Edits to an antibody Fv against a glutaredoxin family protein

The target was a glutaredoxin family protein, with the sequence: MGKRVIIYSKDTCYYCTKAKKFLEELGVEYTELNVNQHPKAYKEIRSKTGTKGVPQLVIGEETVVGFNPDLIREKLEG

The starting Fv, numbered sequentially along each chain, was: VH: DVQLQESGPSLVKPSQTLSLTCSVTGDSITSGEWSWIRKFPGNRLEYMGYVFGAENLYYNPSLKSRISITRDTSKNQYYLDLNSVTTEDTATYYCANLYDGYWGQGTLVTVSA VL: DIVLTQSPATLSVTPGNSVSLSCRASQSVLSFLHWYQQKSHESPRLLIKAASTRVSGIPSRFSGSGSGTDFTLSINSVETEDFGMYFCQQDLKQPNTFGGGTKLEIK

In silico complex, binder last:
């Protein structure tokens, strides 16, 4: 059973684009939440991670801040 | 149209700092990834690093602490400093936005005593 | 670092014929592989991004294929303006790396 994946993004975010492309090429389904259109959800993830900025990914119960392909792959597999 | 133009000295002595400017027109450097790449004699290309946004920097470990990339958004310019150069740093230096495929024309910098 | 190996180093072709250029990565780059052309005394020109997506304004005779570790740039019916250097670049894993290039020259 696949893990739930959420990516918090902005419209003009280069690393958000790379992260989405990376997930798509791995065949991973994800939900994209634009932070400007989902400010309450973004505030909640910022509180959990303690970090500003995008992308932030939720993979199951864990988070990855930024585009980190090795860590993203690890969390998807673990 | 987006244009990038390198400027700086063409001759630098060993042990000095190589300093280059990239002037960008047609797009703002406040967003996007702005890189420095160099091409050695013999056509080998080396990615040197980038500046992205206010606080995101990347430097190729092959350059260790010798490299610094900075920007001045009011001038829409970004800069390369490469410290302690040797003759092995002789190359054509390019500024580039690789994601969009924009490159400067390149500037040859020769390191010679 | 991910090493990109291009072959052949030099490719001689008569205009009108078709060619294929190879780029192999030392580990998978998925589709984060891009192709450039560089003519003498010019800056590099992006042809293909993400393995197979032709950049706007690039002639349809250029195409890219492959994923993972093996990639091909194809030029159908080579024209005289196509002669020059071609190199691949990956941006999946830092540092970005470039292949050593293939020189396309007139036969």

All structures and effects on binding were computed by prediction, and none was measured.

The first candidate carried VL F32→Y/D91→N. VL F32, in CDR-L1, had packed against target K18, K21 and F22, and the backbone of VL D91, in CDR-L3, had hydrogen-bonded to target K18. Its predicted association with the target was disfavored relative to the starting design. The candidate could not be placed reliably, leaving it unclear whether the added hydroxyl or the lost charge mattered.

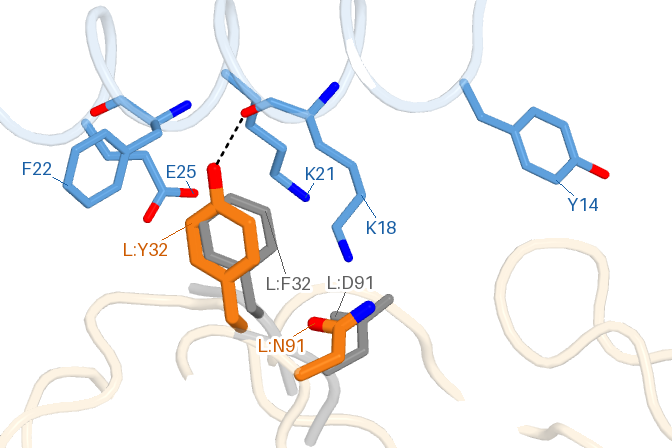
VL F32→Y/D91→N near target Y14, K18, K21 and F22, with old side chains in gray, new ones in orange and target residues in blue. Only one of the repeated predictions is pictured each time, with dashes for its possible hydrogen bonds; some don't hold up in repeat predictions, and the text doesn't count them.

The next candidate combined VL L30→F/F32→L. VL L30 had rested on target F22, E25 and L26, beside VL F32 on the same helix. The prediction was reduced binding, with an uncertain binding geometry. Exchanging the ring and the branched chain kept the pair hydrophobic, which suggested that shape also mattered.

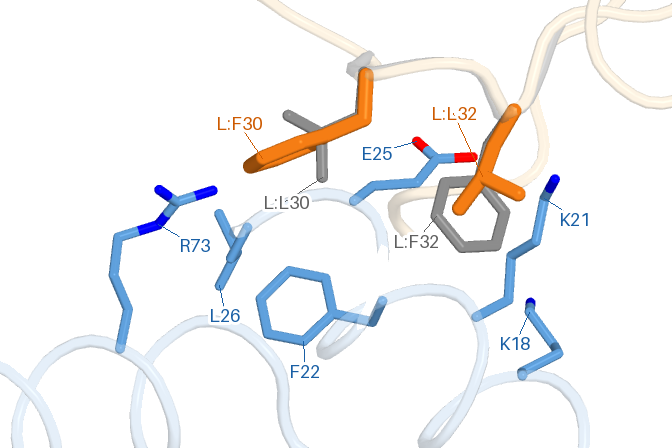
VL L30→F/F32→L overlaid on the earlier design's pose, near target K18, K21, F22, E25 and L26.

VL F32→I/L92→M changed two residues that had both touched target F22. With these edits, the modelled complex weakened. No dependable arrangement emerged, although both replacements were again nonpolar. The starting design remained the best design so far.

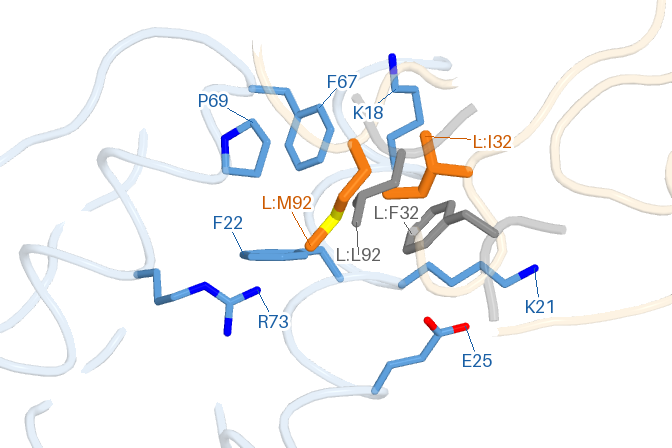
VL F32→I/L92→M near target K18, K21, F22 and P69.

VH F52→D replaced a CDR-H2 ring that had packed on target Y14 and Y15. Predicted association was favored over the starting design, and this candidate became the best design so far. The aspartate only grazed target Y15, so new contacts at this position did not explain the gain. The bulky ring may have fitted poorly.

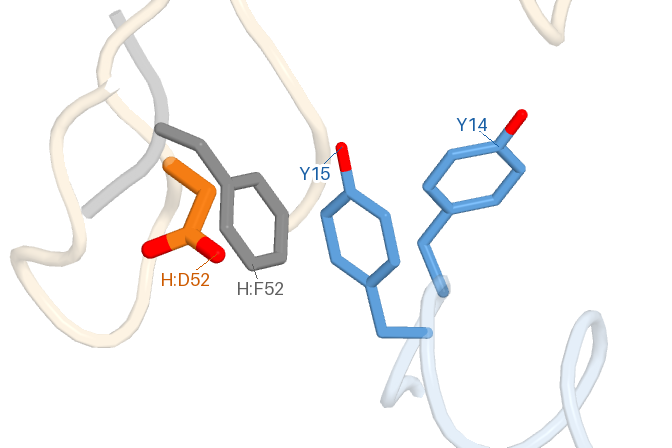
VH F52→D beside target Y14 and Y15.

VL F32→W/D91→E lengthened two side chains. VL F32 had lain against target K18, K21 and F22, while VL D91 now bonded to target Y14 as well as K18. Binding was predicted to fall sharply, and the position of the Fv was unresolved. Crowding was possible but could not be assigned to either edit.

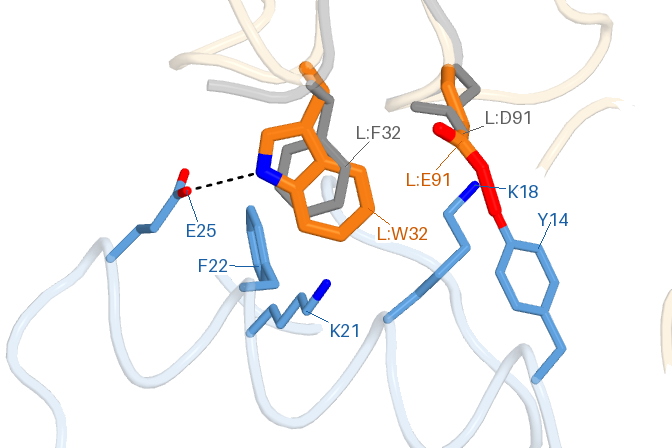
VL F32→W/D91→E near target Y14, K18, K21 and F22.

VL L30→P/D91→N altered the leucine on target F22 and E25 and the aspartate bonded to target Y14 and K18. The computed complex became much weaker and had no well-defined geometry. Proline restricts the backbone and may have distorted CDR-L1, although the asparagine could also have contributed.

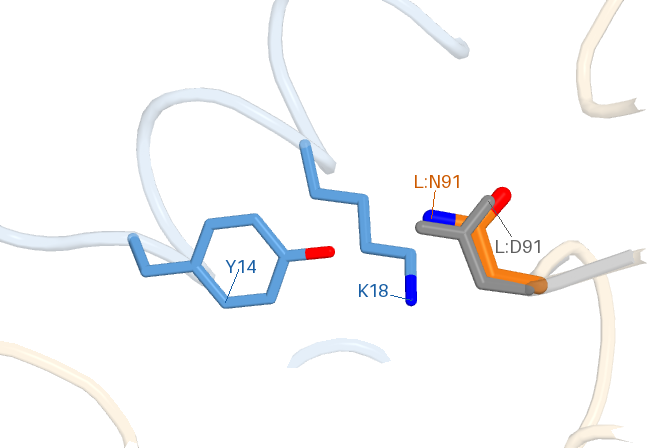
VL D91→N overlaid on the earlier design's pose, near target Y14 and K18.

VH Y50→M/Y99→N replaced two tyrosines. VH Y50, in CDR-H2, had packed on and hydrogen-bonded to target Y15, and VH Y99, in CDR-H3, had packed on target Y14. Predicted association was strongly favored over the best design so far, and both edits were kept. Each new residue still touched the same target tyrosine, though neither VH M50 nor VH E33 now bonded to Y15. VH D52 gained packing on target Y14 and a hydrogen bond to its backbone, and VH S31 reached target T12. The smaller side chains may together have let VH settle closer.

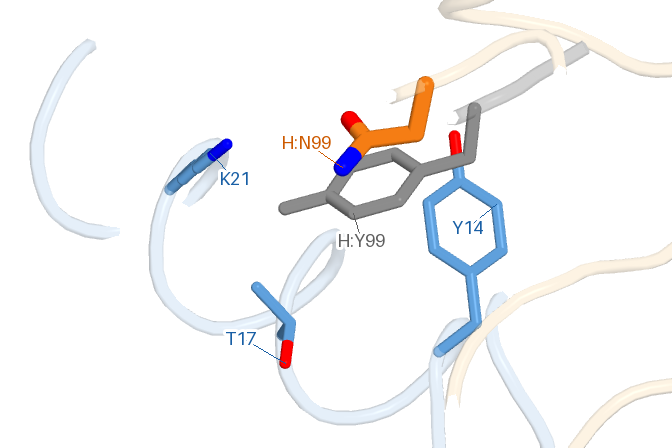
VH Y99→N near target Y14, T17 and K21.

VL L30→D/F32→G changed the residues that together covered target K21, F22 and E25. The prediction was a large loss of binding, with no trustworthy placement. The edits removed nonpolar surface and put an acid where it could face target E25, either of which might have been costly.

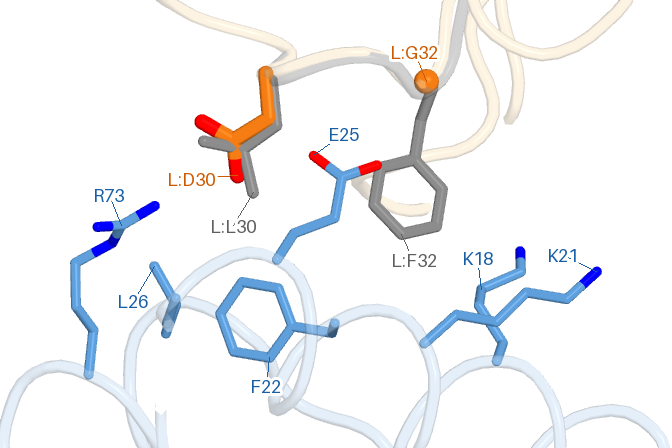
VL L30→D/F32→G overlaid on the earlier design's pose, near target K21, F22, E25 and L26.

The following candidate joined VH M50→W, at the contact with target Y15, to VL F32→T, at the contact with target K21, F22 and E25. The modelled complex weakened greatly, and its arrangement was uncertain. Restored bulk in VH and the loss of the ring in VL were both plausible causes.

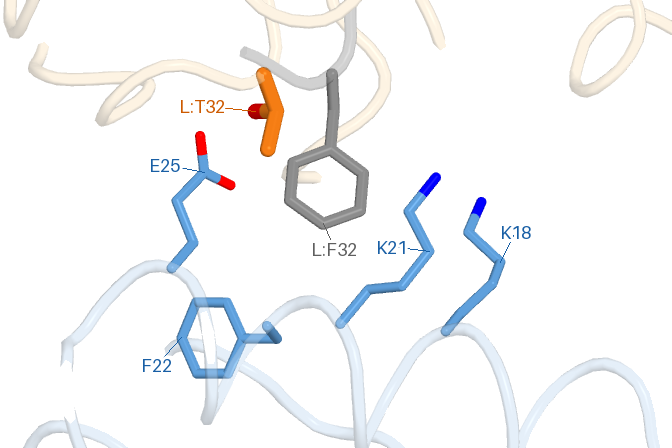
VL F32→T near target K18, K21, F22 and E25.

VH D52→E/VL D91→Y replaced two aspartates. VH D52 had packed on target Y14 and bonded to the backbone of Y14 and Y15, while VL D91 had bonded to target Y14 and K18. Predicted association was favored, making this the best design so far. VH E52 kept the aspartate's contacts, probably because a carboxylate suits the free amide groups at the start of a helix. VL Y91 kept only the backbone bond to target K18, and a backbone bond between VH G53 and target T12 disappeared. The contacts did not explain the gain or show which edit produced it.

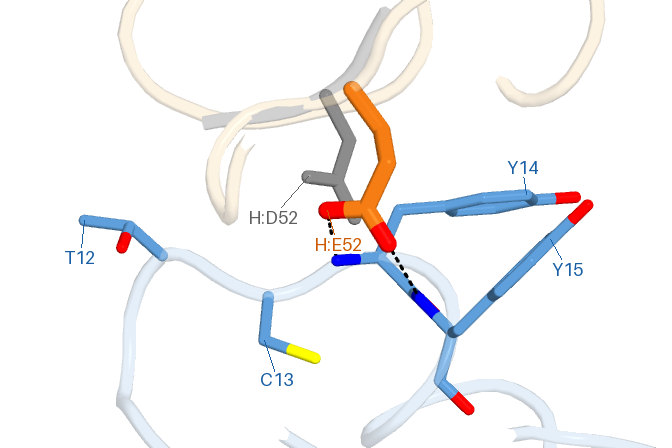
VH D52→E near target T12, C13, Y14 and Y15.

VL Y91→A removed the ring from a residue that bonded to target K18 through its backbone. Binding was predicted to decrease. That bond survived and VH A54 gained a backbone bond to target T12, but VL F32 left target K18 and VH S31 left T12. The tyrosine may therefore have helped to position its neighbors.

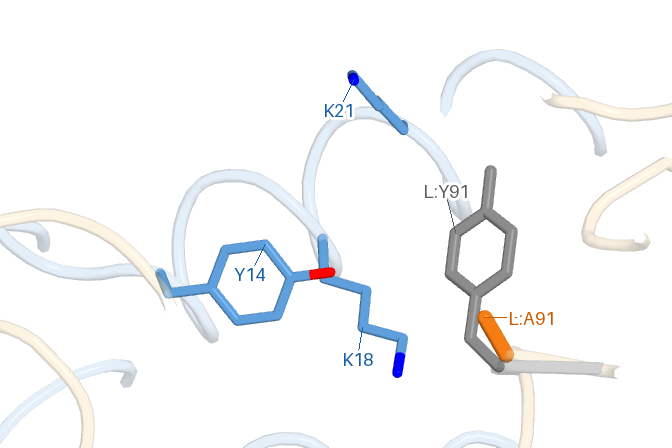
VL Y91→A near target Y14, K18 and K21.

In VH T30→Q/N56→M, the CDR-H1 threonine had only brushed target T12, whereas the CDR-H2 asparagine had packed on target Y15 and bonded to the backbone of V54. The computed complex weakened. Neither new residue held a lasting contact, and VH E52 lost its bond to the target Y14 backbone, although VH E33 regained its bond to Y15. Methionine lacks the amide of asparagine, a likely but unisolated cause.

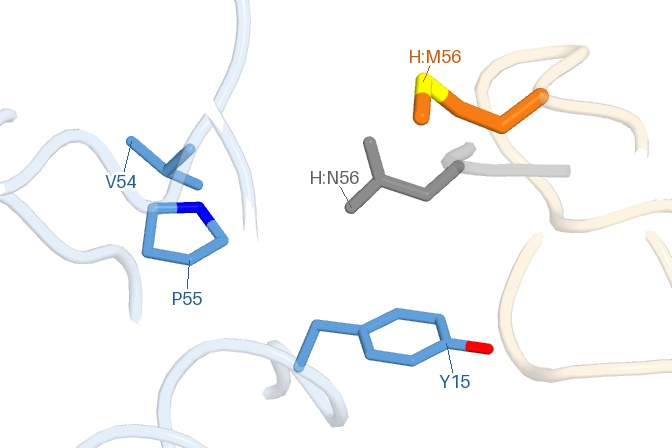
VH N56→M near target Y15, V54 and P55.

VL Y91→R placed a positive charge at the position bonded to target K18. Predicted association was strongly disfavored relative to the best design so far. The arginine kept the backbone bond and added a hydrogen bond to target Y14, but VH S31 lost target T12, VH E33 lost its packing on Y14, and VH E52 lost its bond to the Y14 backbone. Repulsion from target K18 and K21 may have shifted the Fv.

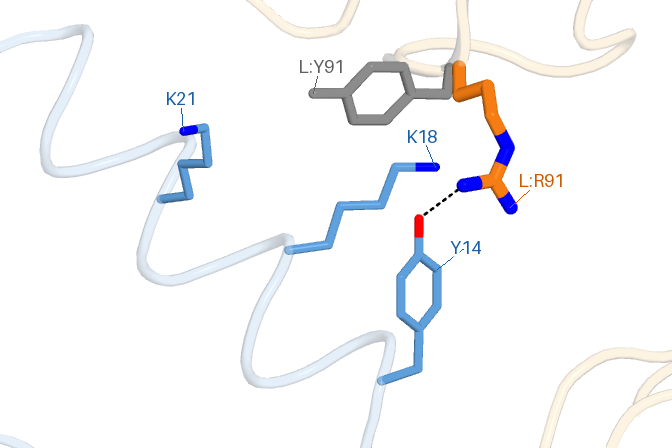
VL Y91→R near target Y14, K18 and K21.

VL L92→Q changed a CDR-L3 leucine that had packed on target F22 and P69. The prediction was markedly reduced binding, and the Fv could not be located with certainty. Because this edit stood alone, it suggested that a polar amide was a poor match for this nonpolar patch.

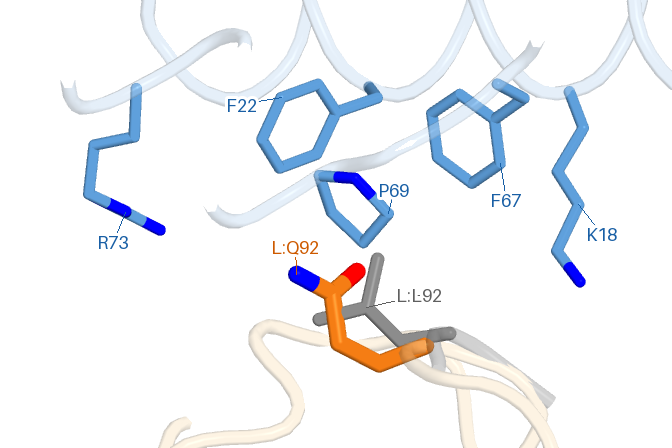
VL L92→Q overlaid on the earlier design's pose, near target F22, F67 and P69.

VH E52→Y replaced the carboxylate bonded to the backbone of target Y14 and Y15. With this edit, the modelled complex weakened substantially. The tyrosine packed on target Y15 but made neither bond, and VH S31, A54 and N56 lost their packing on target T12, C13 and Y15, respectively. As with the original phenylalanine, a ring appeared to suit this site less well than an acid.

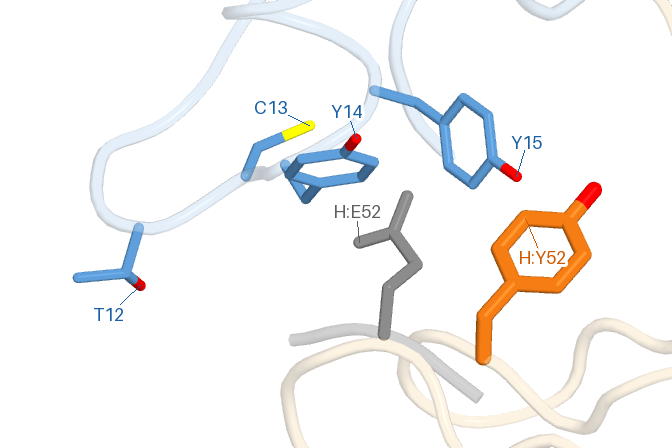
VH E52→Y near target T12, C13, Y14 and Y15.

VH N56→L/VL L30→W altered the asparagine on target Y15 and V54 and the leucine on target F22 and E25. Predicted association was heavily disfavored, and no reliable geometry was obtained. The lost hydrogen-bonding amide and the bulky indole could each have been responsible.

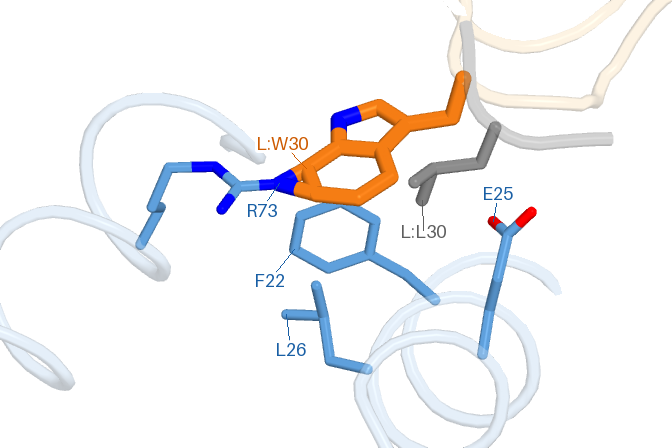
VL L30→W near target F22, E25, L26 and R73.

VH E52→S/G53→N changed the glutamate bonded to the target Y14 and Y15 backbone and the adjacent glycine, which had skimmed target T12. Binding was predicted to drop steeply. Neither replacement stayed in contact, and VH S31, E33 and M50 lost their packing on target T12, Y14 and Y15, respectively. Serine may have been a poor substitute for the carboxylate, and removing glycine may have altered the loop.

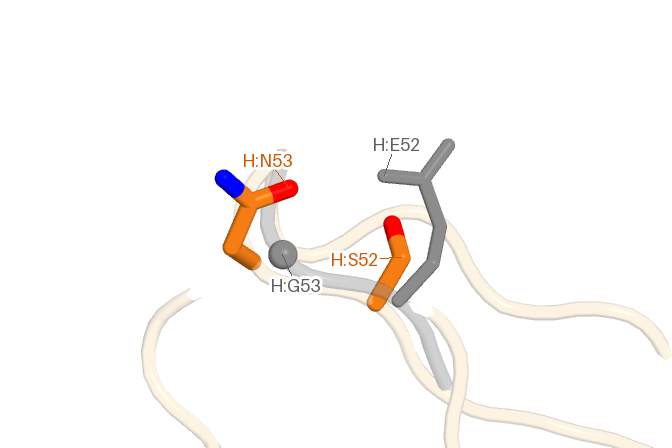
VH E52→S/G53→N, with the earlier binder overlaid on the new pose and no target residue near enough to be drawn.

VH S31→R/VL L30→I replaced a serine on target T12 and the leucine on target F22 and E25. The computed complex was far weaker. The isoleucine retained the leucine's contacts, but the arginine found no stable partner. Hydrogen bonds were lost from VH E52, VH N56 and VL S31 to target Y15, V54 and E25, respectively. The arginine may have been too large, although its effect was not isolated.

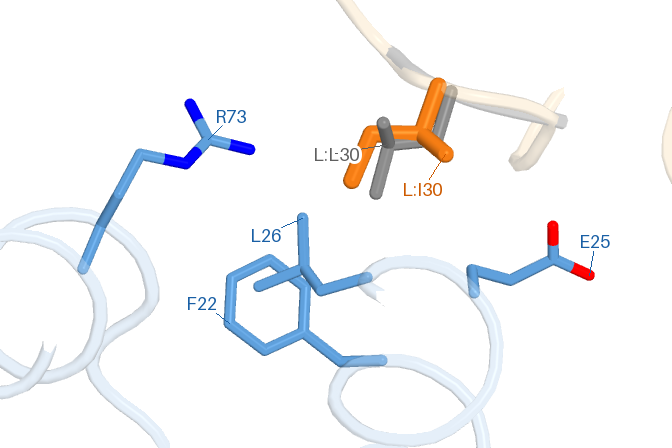
VL L30→I near target F22, E25, L26 and R73.

The best design overall carried VH Y50→M/F52→E/Y99→N and VL D91→Y. It was predicted to bind far better than the starting design, with a confidently modelled interface. Its sequence was: VH: DVQLQESGPSLVKPSQTLSLTCSVTGDSITSGEWSWIRKFPGNRLEYMGMVEGAENLYYNPSLKSRISITRDTSKNQYYLDLNSVTTEDTATYYCANLNDGYWGQGTLVTVSA VL: DIVLTQSPATLSVTPGNSVSLSCRASQSVLSFLHWYQQKSHESPRLLIKAASTRVSGIPSRFSGSGSGTDFTLSINSVETEDFGMYFCQQYLKQPNTFGGGTKLEIK

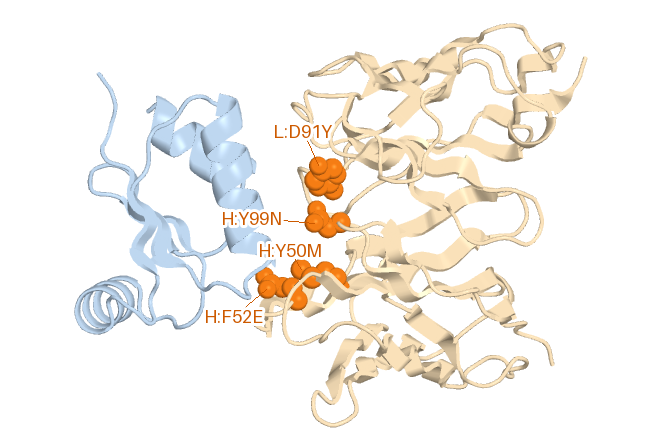
The whole final complex, with the target in pale blue, the binder in pale orange and side chains that differ from the start as orange spheres.

The predictions favored a binder that engaged two regions of the target. Around target T12 to Y15, they favored an acid at VH 52, able to bond to the Y14 and Y15 backbone, and disfavored an aromatic ring there. Methionine at VH 50 and asparagine at VH 99 were preferred, as a pair, to tyrosines. The best design also retained the small VH S31 against target T12 and the amide of VH N56 at the V54 backbone, though these were changed only alongside other edits.

Along target K18 to E25 and at P69, the predictions favored keeping the nonpolar VL L30, F32 and L92. Every candidate that altered them fared worse, but only VL L92→Q was tested alone. At VL 91, tyrosine was preferred to alanine and especially to arginine. The final model also contained hydrogen bonds from VL S31 to target E25 and from VL Q94 to target Y15, and a salt bridge from VL K93 to target D70, none of them tested by an edit. Overall, the predictions argued against a polar side chain at VL 92, a positive charge near target K18, and gaining a side-chain hydrogen bond to target Y14 or Y15 at the expense of the bonds to their backbone.